The binder covers a stretch of β-sheet on a DUF503 domain-containing protein from Aerococcus, along with nearby loops and both ends of the chain. Much of this surface is made of small or hydrophobic residues, with several glutamates and tyrosines among them.

Target sequence: MYVLAFELTCRLSGIQSLKDKRRLIKSIIQRCQRNYGVSAAEIAHLDDHHFMSLGFALVSNTYSKTRNRLLQLKEEVEMTYPIEIVACDWYEGV

Starting design, a helical minibinder of 84 residues: SSPAERKRRLDERAAAVLAAFVALLLRGRSGGVVDAAKSALRGFARFVEEDPSLAQYREKLANVVRENPPEDPKDLEELLEILS

A model of the two together, with the target as the first chain:
């Protein structure tokens, strides 16, 4: 069993309210869940509409496919949404 | 090391990553953190069905949930039931 997780910290563009931010995050999470089968939620910057931090995890039997799937997720989010990823932090356990 | 010992170490690491991620989610205050924790734990439970040796990590994950309980007691009960 392999478990990979990462945190994406993003600067938001053109978002003027927390309501608009929550709509954006819901769209990102639903797309990532649908396309990549990840567990996902917002984990930081909850009161700041200029930033978001999203956590993603995937459980798999294949390490390289899991890592590549999460890297594809990162690329799709950058291409599809008005955001700039400013940090990508991997969780590797011990 | 043997293939069996390598597998055990990999599974321990995976359980530790999952425990850390679940703890991170359940300490959060955003909408959807509980649903994400349930989703991650359901993923683990499906792996236990195919590999019963993973059942040894259920209590570690249950302890993380108990140490970081969601506000709603029904959510706590559901999280622990996924691991039972």
């Amino acid at each position: 069993m392999y478990v990979l997780a990462f945190e994406l910290t993003c600067r938001l563009s053109g978002i003027q309210s927390l309501k608009d931010k929550r709509r954006l995050i819901k769209s990102i999470i639903q797309r990532c869940q649908r396309n990549y089968g990840v567990s996902a939620a917002e984990i930081a910057h909850l009161d700041d509409h200029h930033f978001m931090s999203l956590g993603f995890a995937l459980v798999s039997n294949t390490y390289s496919k899991t890592r590549n799937r999460l890297l594809q997720l990162k690329e799709e989010v950058e291409m599809t949404y008005p955001i700039e990823i400013v940090a990508c932090d991997w969780y590797e356990g011990v | 090391s043997s293939p069996a010992e390598r597998k055990r170490r990999l599974d321990e690491r995976a359980a530790a990553v999952l425990a850390a991620f679940v703890a991170l989610l359940l300490r959060g205050r955003s909408g959807g953190v509980v649903d994400a924790a349930k989703s991650a734990l359901r993923g683990f439970a499906r792996f236990v069905e195919e590999d019963p040796s993973l059942a040894q990590y259920r209590e570690k994950l249950a302890n993380v949930v108990r140490e970081n309980p969601p506000e709603d007691p029904k959510d706590l009960e559901e999280l622990l039931e996924i691991l039972s």

All structures and changes in binding described here are computed, and none is confirmed by measurement. Each round makes one mutation in the binder and compares the result with the reference, meaning the best design so far.

## Round 1: F21S

F21, on the binder's first helix, lies against target residues A5, G55, F56 and A57. When F21S is applied, binding is predicted to weaken sharply. The variant has no reliable pose, perhaps because serine cannot fill the space above the target's small alanines and glycine.

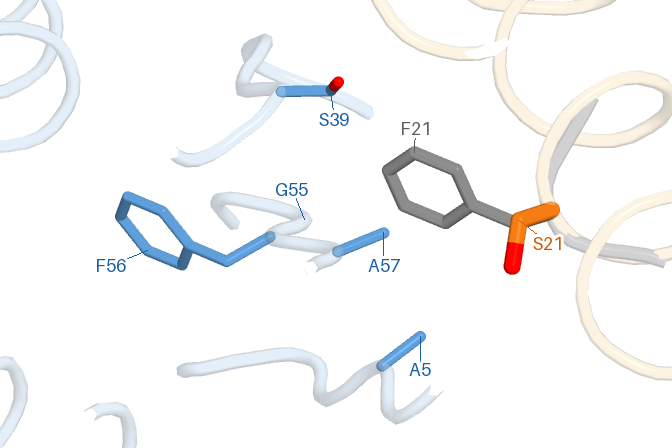
F21S overlaid on the reference pose, with the old side chain in gray, the new one in orange and target A5, S39, G55, F56 and A57 in blue. Here and below, any dashes link polar atoms that lie close in one sampled model; a bond that most other predictions lack is treated as absent in the text.

## Round 2: D11W

Binder D11 hydrogen-bonds to the backbone of target M1. D11W is flagged as probably far looser than the reference in its predicted binding. No dependable complex emerges. Tryptophan cannot accept a hydrogen bond as aspartate does, and its bulk may also be hard to accommodate.

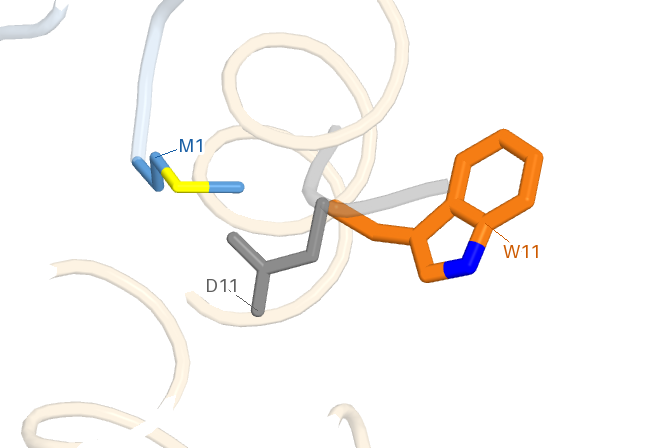
D11W overlaid on the reference pose beside target M1.

## Round 3: L10R

L10, early in the binder's first helix, rests on target Y2. In the prediction, the L10R variant seems to bind more strongly, and it becomes the reference. Arginine rests on Y2 too, so the contacts alone do not explain the gain. Its flat, charged tip may suit the tyrosine ring.

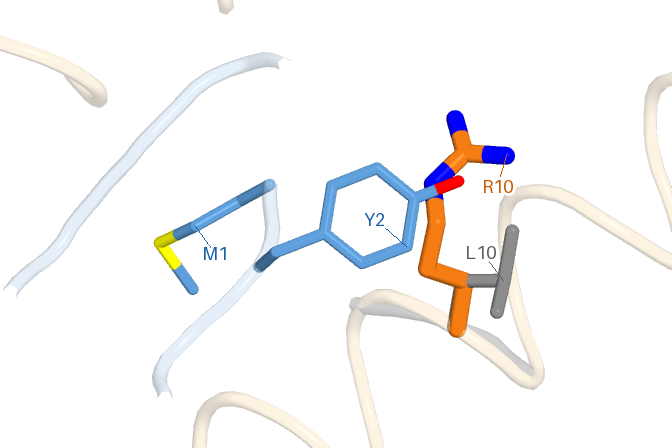
L10R with target M1 and Y2.

## Round 4: L25Y

Binder L25, further along that helix, only grazes target A41 and I43. After L25Y, the modelled interface is much less stable, and the binder cannot be placed with confidence. A light contact need not mean spare room: tyrosine may be too large here.

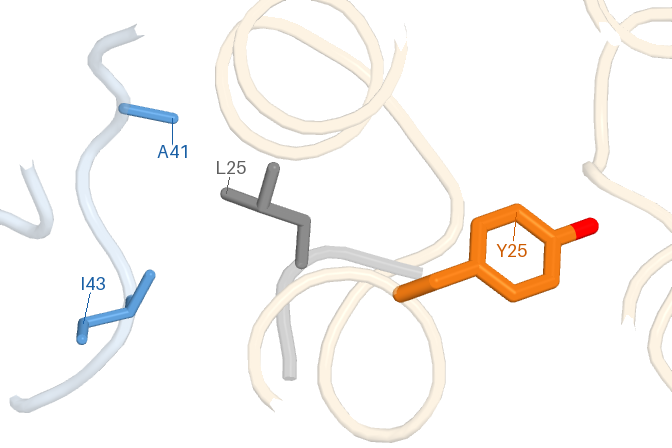
L25Y overlaid on the reference pose near target A41 and I43.

## Round 5: R13I

Binder R13 forms a salt bridge with target E92 in the starting design, but in the current reference it just brushes target V94. The takeaway for R13I is that predicted binding deteriorates badly. Isoleucine makes no consistent contact with the target, though losing so faint a touch hardly accounts for the size of the drop.

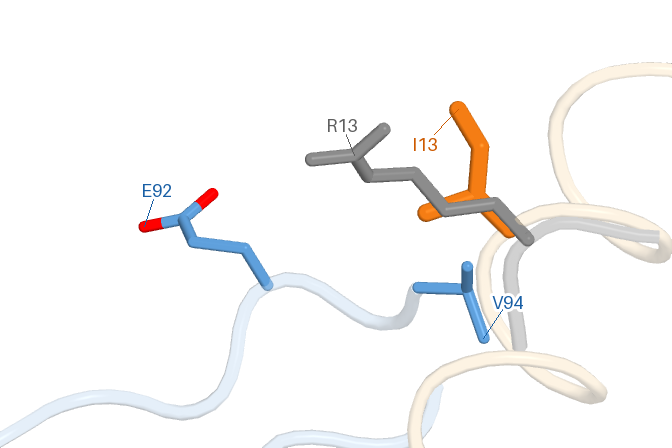
R13I with target E92 and V94.

## Round 6: A14G

A14, in the binder's first helix, nestles against target M1, Y2 and V3. With A14G, binding is expected to weaken. Glycine only skims M1 and V3. Binder R10 gains a hydrogen bond to target Y2, and binder F21 reaches target S39, but these apparently cannot offset the missing methyl group and a more flexible helix.

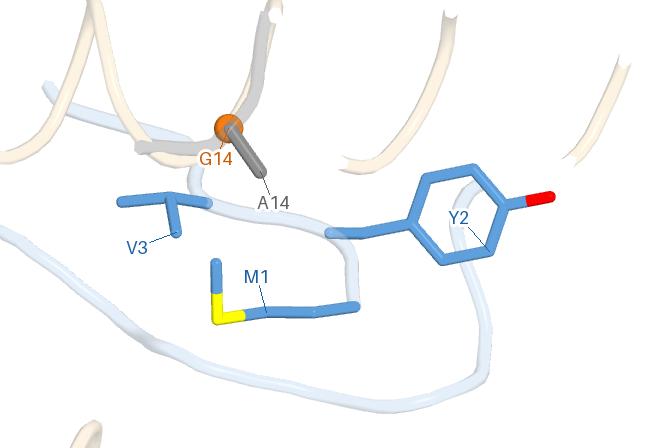
A14G with target M1, Y2 and V3.

## Round 7: F21N

The ring of binder F21 covers target A5, G55, F56 and A57. The prediction marks F21N as probably much looser than the reference. It yields no trustworthy pose, and a short, polar amide is likely a poor match for this nonpolar patch.

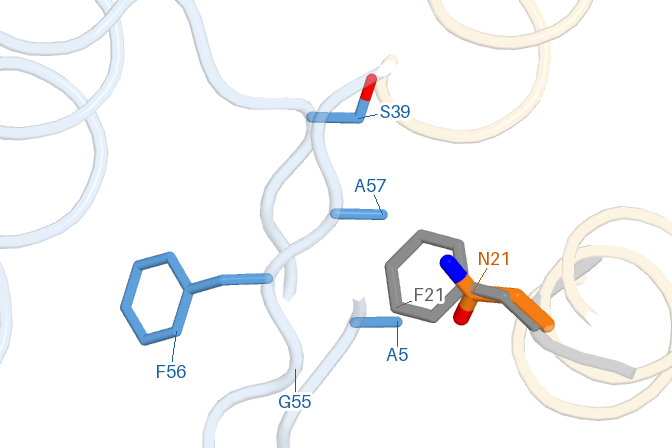
F21N overlaid on the reference pose with target A5, S39, G55, F56 and A57.

## Round 8: L18V

Binder L18 presses on target V3 from the first helix. The L18V variant seems, by computation, to bind far less strongly than the reference, and its placement is uncertain. Valine is still hydrophobic, but it is shorter and branches next to the backbone, which may cost both reach and helix stability.

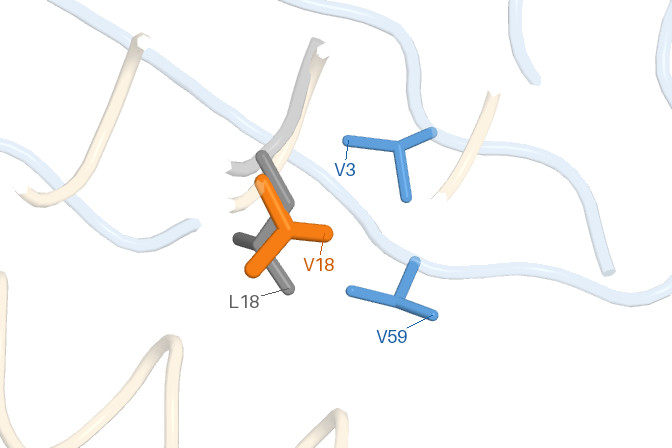
L18V overlaid on the reference pose near target V3 and V59.

## Round 9: F21Q

F21Q puts glutamine in place of the binder ring that spans target A5, G55, F56 and A57. The resulting interface is predicted to be far less stable, with no convincing pose. Glutamine is longer than asparagine, but length seems no substitute for a broad, nonpolar face.

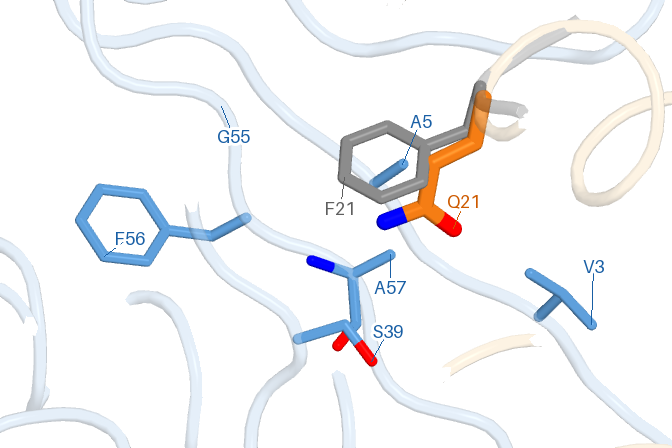
F21Q overlaid on the reference pose among target V3, A5, S39, G55, F56 and A57.

## Round 10: R13H

R13H replaces the binder arginine that lightly touches target V94. Here predicted binding holds steady, and the reference keeps arginine. Histidine grazes target E92, while binder V17 loses its contact with that residue. Set beside R13I, this suggests that the position tolerates a polar side chain better than a branched hydrophobic one.

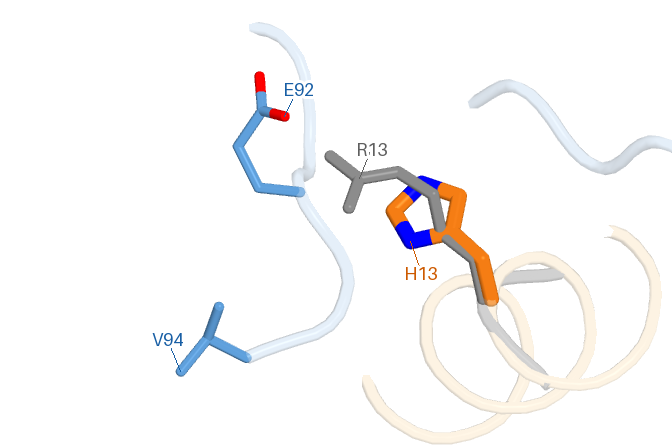
R13H with target E92 and V94.

## Round 11: A16G

Binder A16 sits against G93, near the end of the target chain. When A16G is applied, predicted binding stays about the same, and the mutation is not carried forward. Glycine retains a faint touch on target G93 and V94, so the methyl group probably contributes little at this edge.

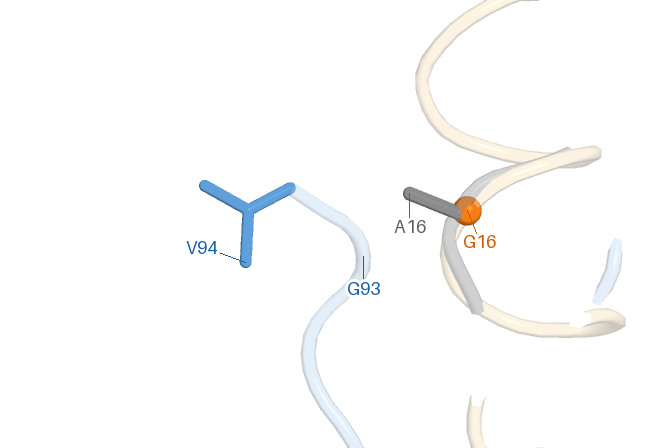
A16G with target G93 and V94.

## Round 12: S39T

S39, on the binder's second helix, hydrogen-bonds to a target serine that is also numbered 39. S39T registers as probably tighter in the prediction and joins L10R in the reference. Threonine packs against target S39 in place of the hydrogen bond, and a backbone hydrogen bond to that serine shifts from binder A40 to binder A36. The added methyl group may give a snugger fit.

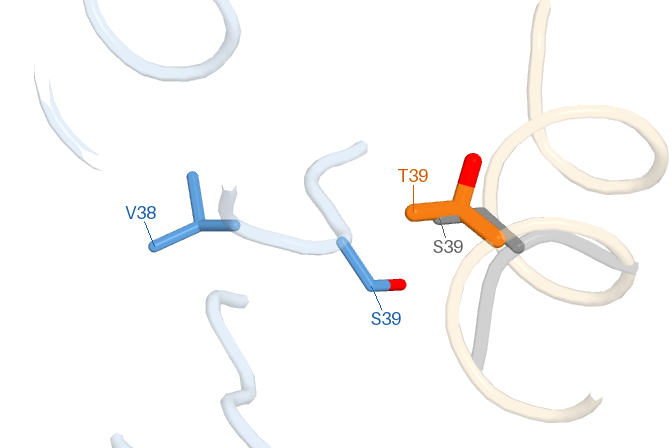
Binder mutation S39T with target V38 and S39.

## Round 13: R10M

Binder R10 lies against target Y2. The modelled R10M variant appears to bind much less strongly than the reference. Methionine still contacts Y2, which suggests that a long, flexible chain is not enough and that arginine's charged tip matters.

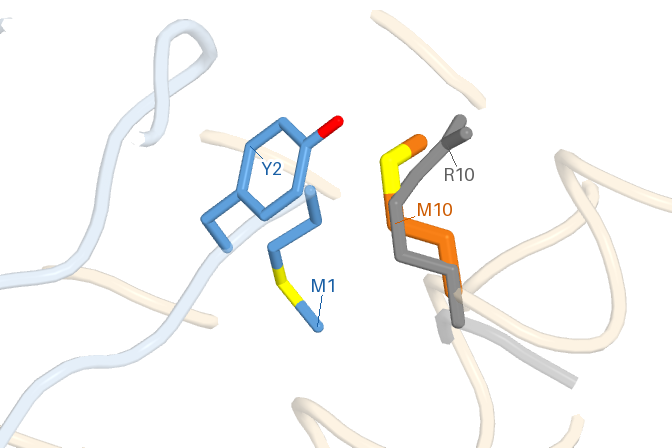
R10M with target M1 and Y2.

## Round 14: R10G

R10G removes the binder side chain that leans on target Y2. The computed interface is less stable afterward. Glycine loses Y2 and scarcely reaches target M1, a plausible cause of the decline. The contacts do not explain why methionine, which keeps Y2, fares worse still.

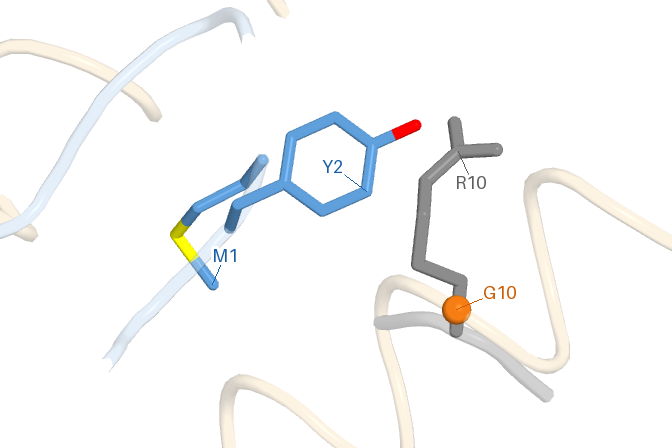
R10G with target M1 and Y2.

## Round 15: G43R

G43, in the binder's second helix, makes only glancing contact with target V59. For G43R, the upshot is a steep fall in predicted binding. Arginine hydrogen-bonds to the backbone of target G37 and lies against G37 and V38, but binder T39 loses its packing with target S39. The large side chain may make its new contacts by displacing the helix.

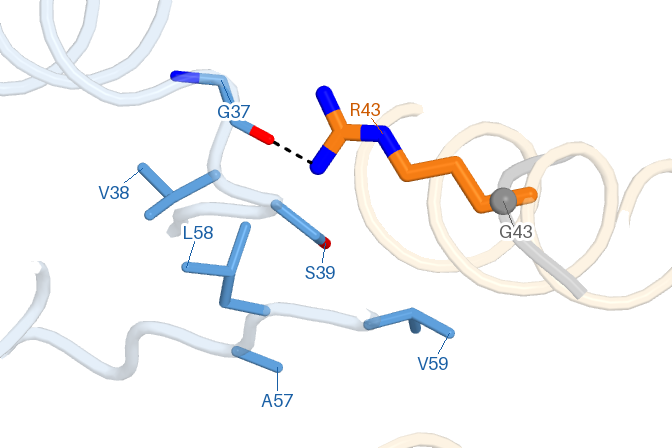
G43R with target G37, V38, S39, A57, L58 and V59.

## Round 16: R10L

R10L restores the starting leucine where binder R10 meets target Y2, now with threonine at binder position 39. With this mutation, binding is expected to weaken. Leucine still touches Y2, so the result agrees with round 3: arginine seems to offer something beyond simple packing.

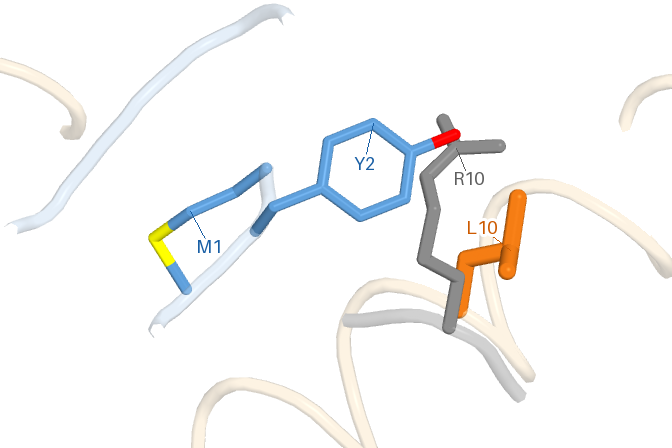
R10L with target M1 and Y2.

## Round 17: A14G

Binder A14 remains tucked against target M1, Y2 and V3 in the reference that carries S39T. On this background, A14G is flagged as probably far looser in modelled binding. Glycine again keeps only a trace of contact with M1 and V3, and binder R10 again gains a hydrogen bond to Y2. This time binder S30 also loses its packing with target E42, which may add to the penalty.

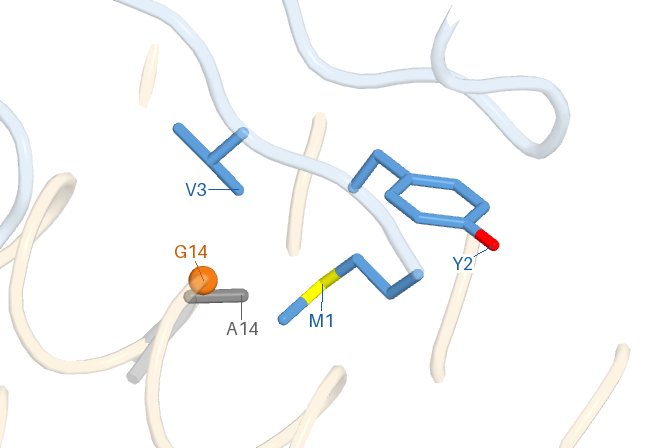
A14G with target M1, Y2 and V3.

## Round 18: L24R

L24, late in the binder's first helix, contacts target I43 and Y91. The L24R variant is predicted to bind more strongly and becomes the reference. Arginine keeps both contacts and adds a salt bridge to target E7, while binder L25 settles against I43. Its hydrocarbon stem probably does leucine's job as its tip reaches a complementary charge.

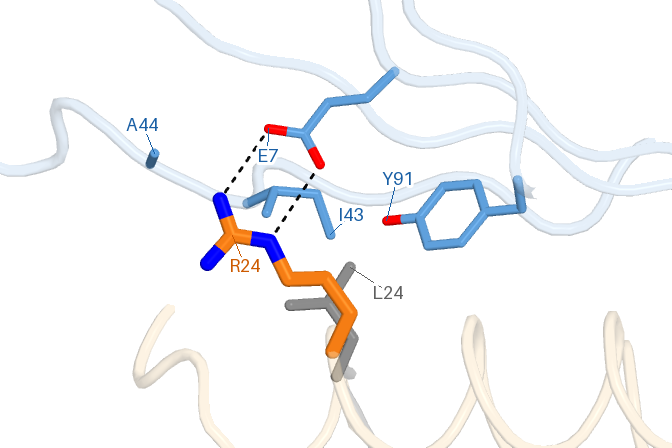
L24R with target E7, I43, A44 and Y91.

## Round 19: F21N

Binder F21 now touches target Y91 as well as A5, G55, F56 and A57. After F21N, the predicted interface is again much less stable, and no reliable pose is found. The gains elsewhere apparently cannot make up for losing the ring.

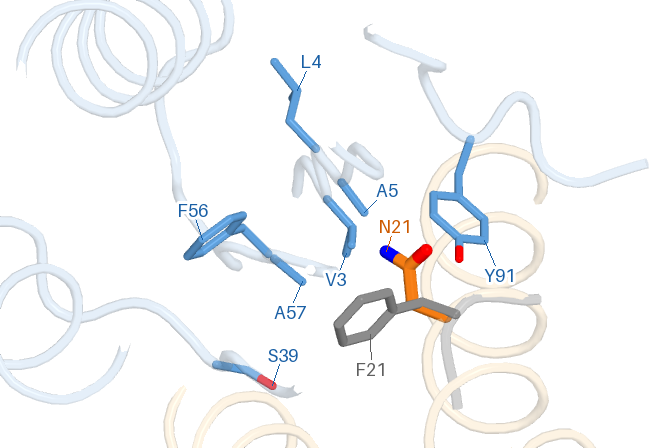
F21N overlaid on the reference pose among target V3, L4, A5, S39, F56, A57 and Y91.

## The best design and what the target favors

The best design carries L10R, S39T and L24R. Its predicted binding ranks far above that of the starting design, and its interface is modelled with confidence.

Final sequence: SSPAERKRRRDERAAAVLAAFVARLLRGRSGGVVDAAKTALRGFARFVEEDPSLAQYREKLANVVRENPPEDPKDLEELLEILS

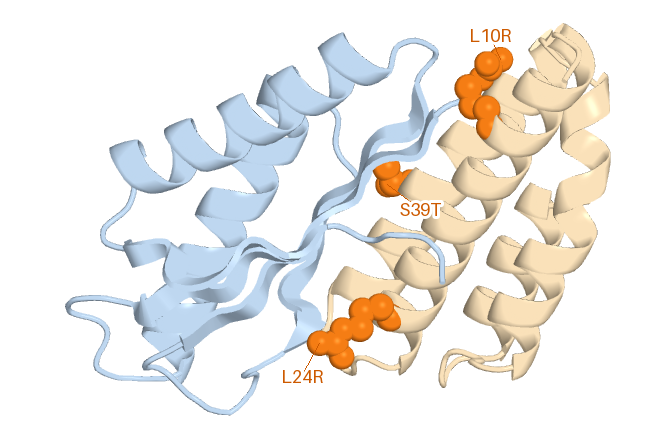
The whole final complex, with the target in pale blue, the binder in pale orange and the side chains that differ from the start as orange spheres.

The predictions favor a binder whose first helix lays a closely fitted nonpolar face on the sheet. That means phenylalanine at binder position 21 over target A5, G55, F56 and A57, leucine at 18 against target V3, and alanine at 14 against the target's first three residues. Around this core, they favor arginine at 10 beside target Y2, aspartate at 11 for the backbone of target M1, and arginine at 24, which combines packing with a salt bridge to target E7. On the second helix, threonine is preferred to serine at 39. Binder F44, F47 and L54 also contact target M1, but their importance is untested.

The predictions leave some freedom at the edge, where binder position 13 accepts arginine or histidine and 16 accepts alanine or glycine. They argue against smaller polar residues at 21, shortening 14 or 18, and replacing arginine at 10 with leucine, methionine or glycine. They also disfavor isoleucine at 13 and the bulky replacements tried at 11, 25 and 43. On this surface, a new contact looks most useful when the existing packing stays in place.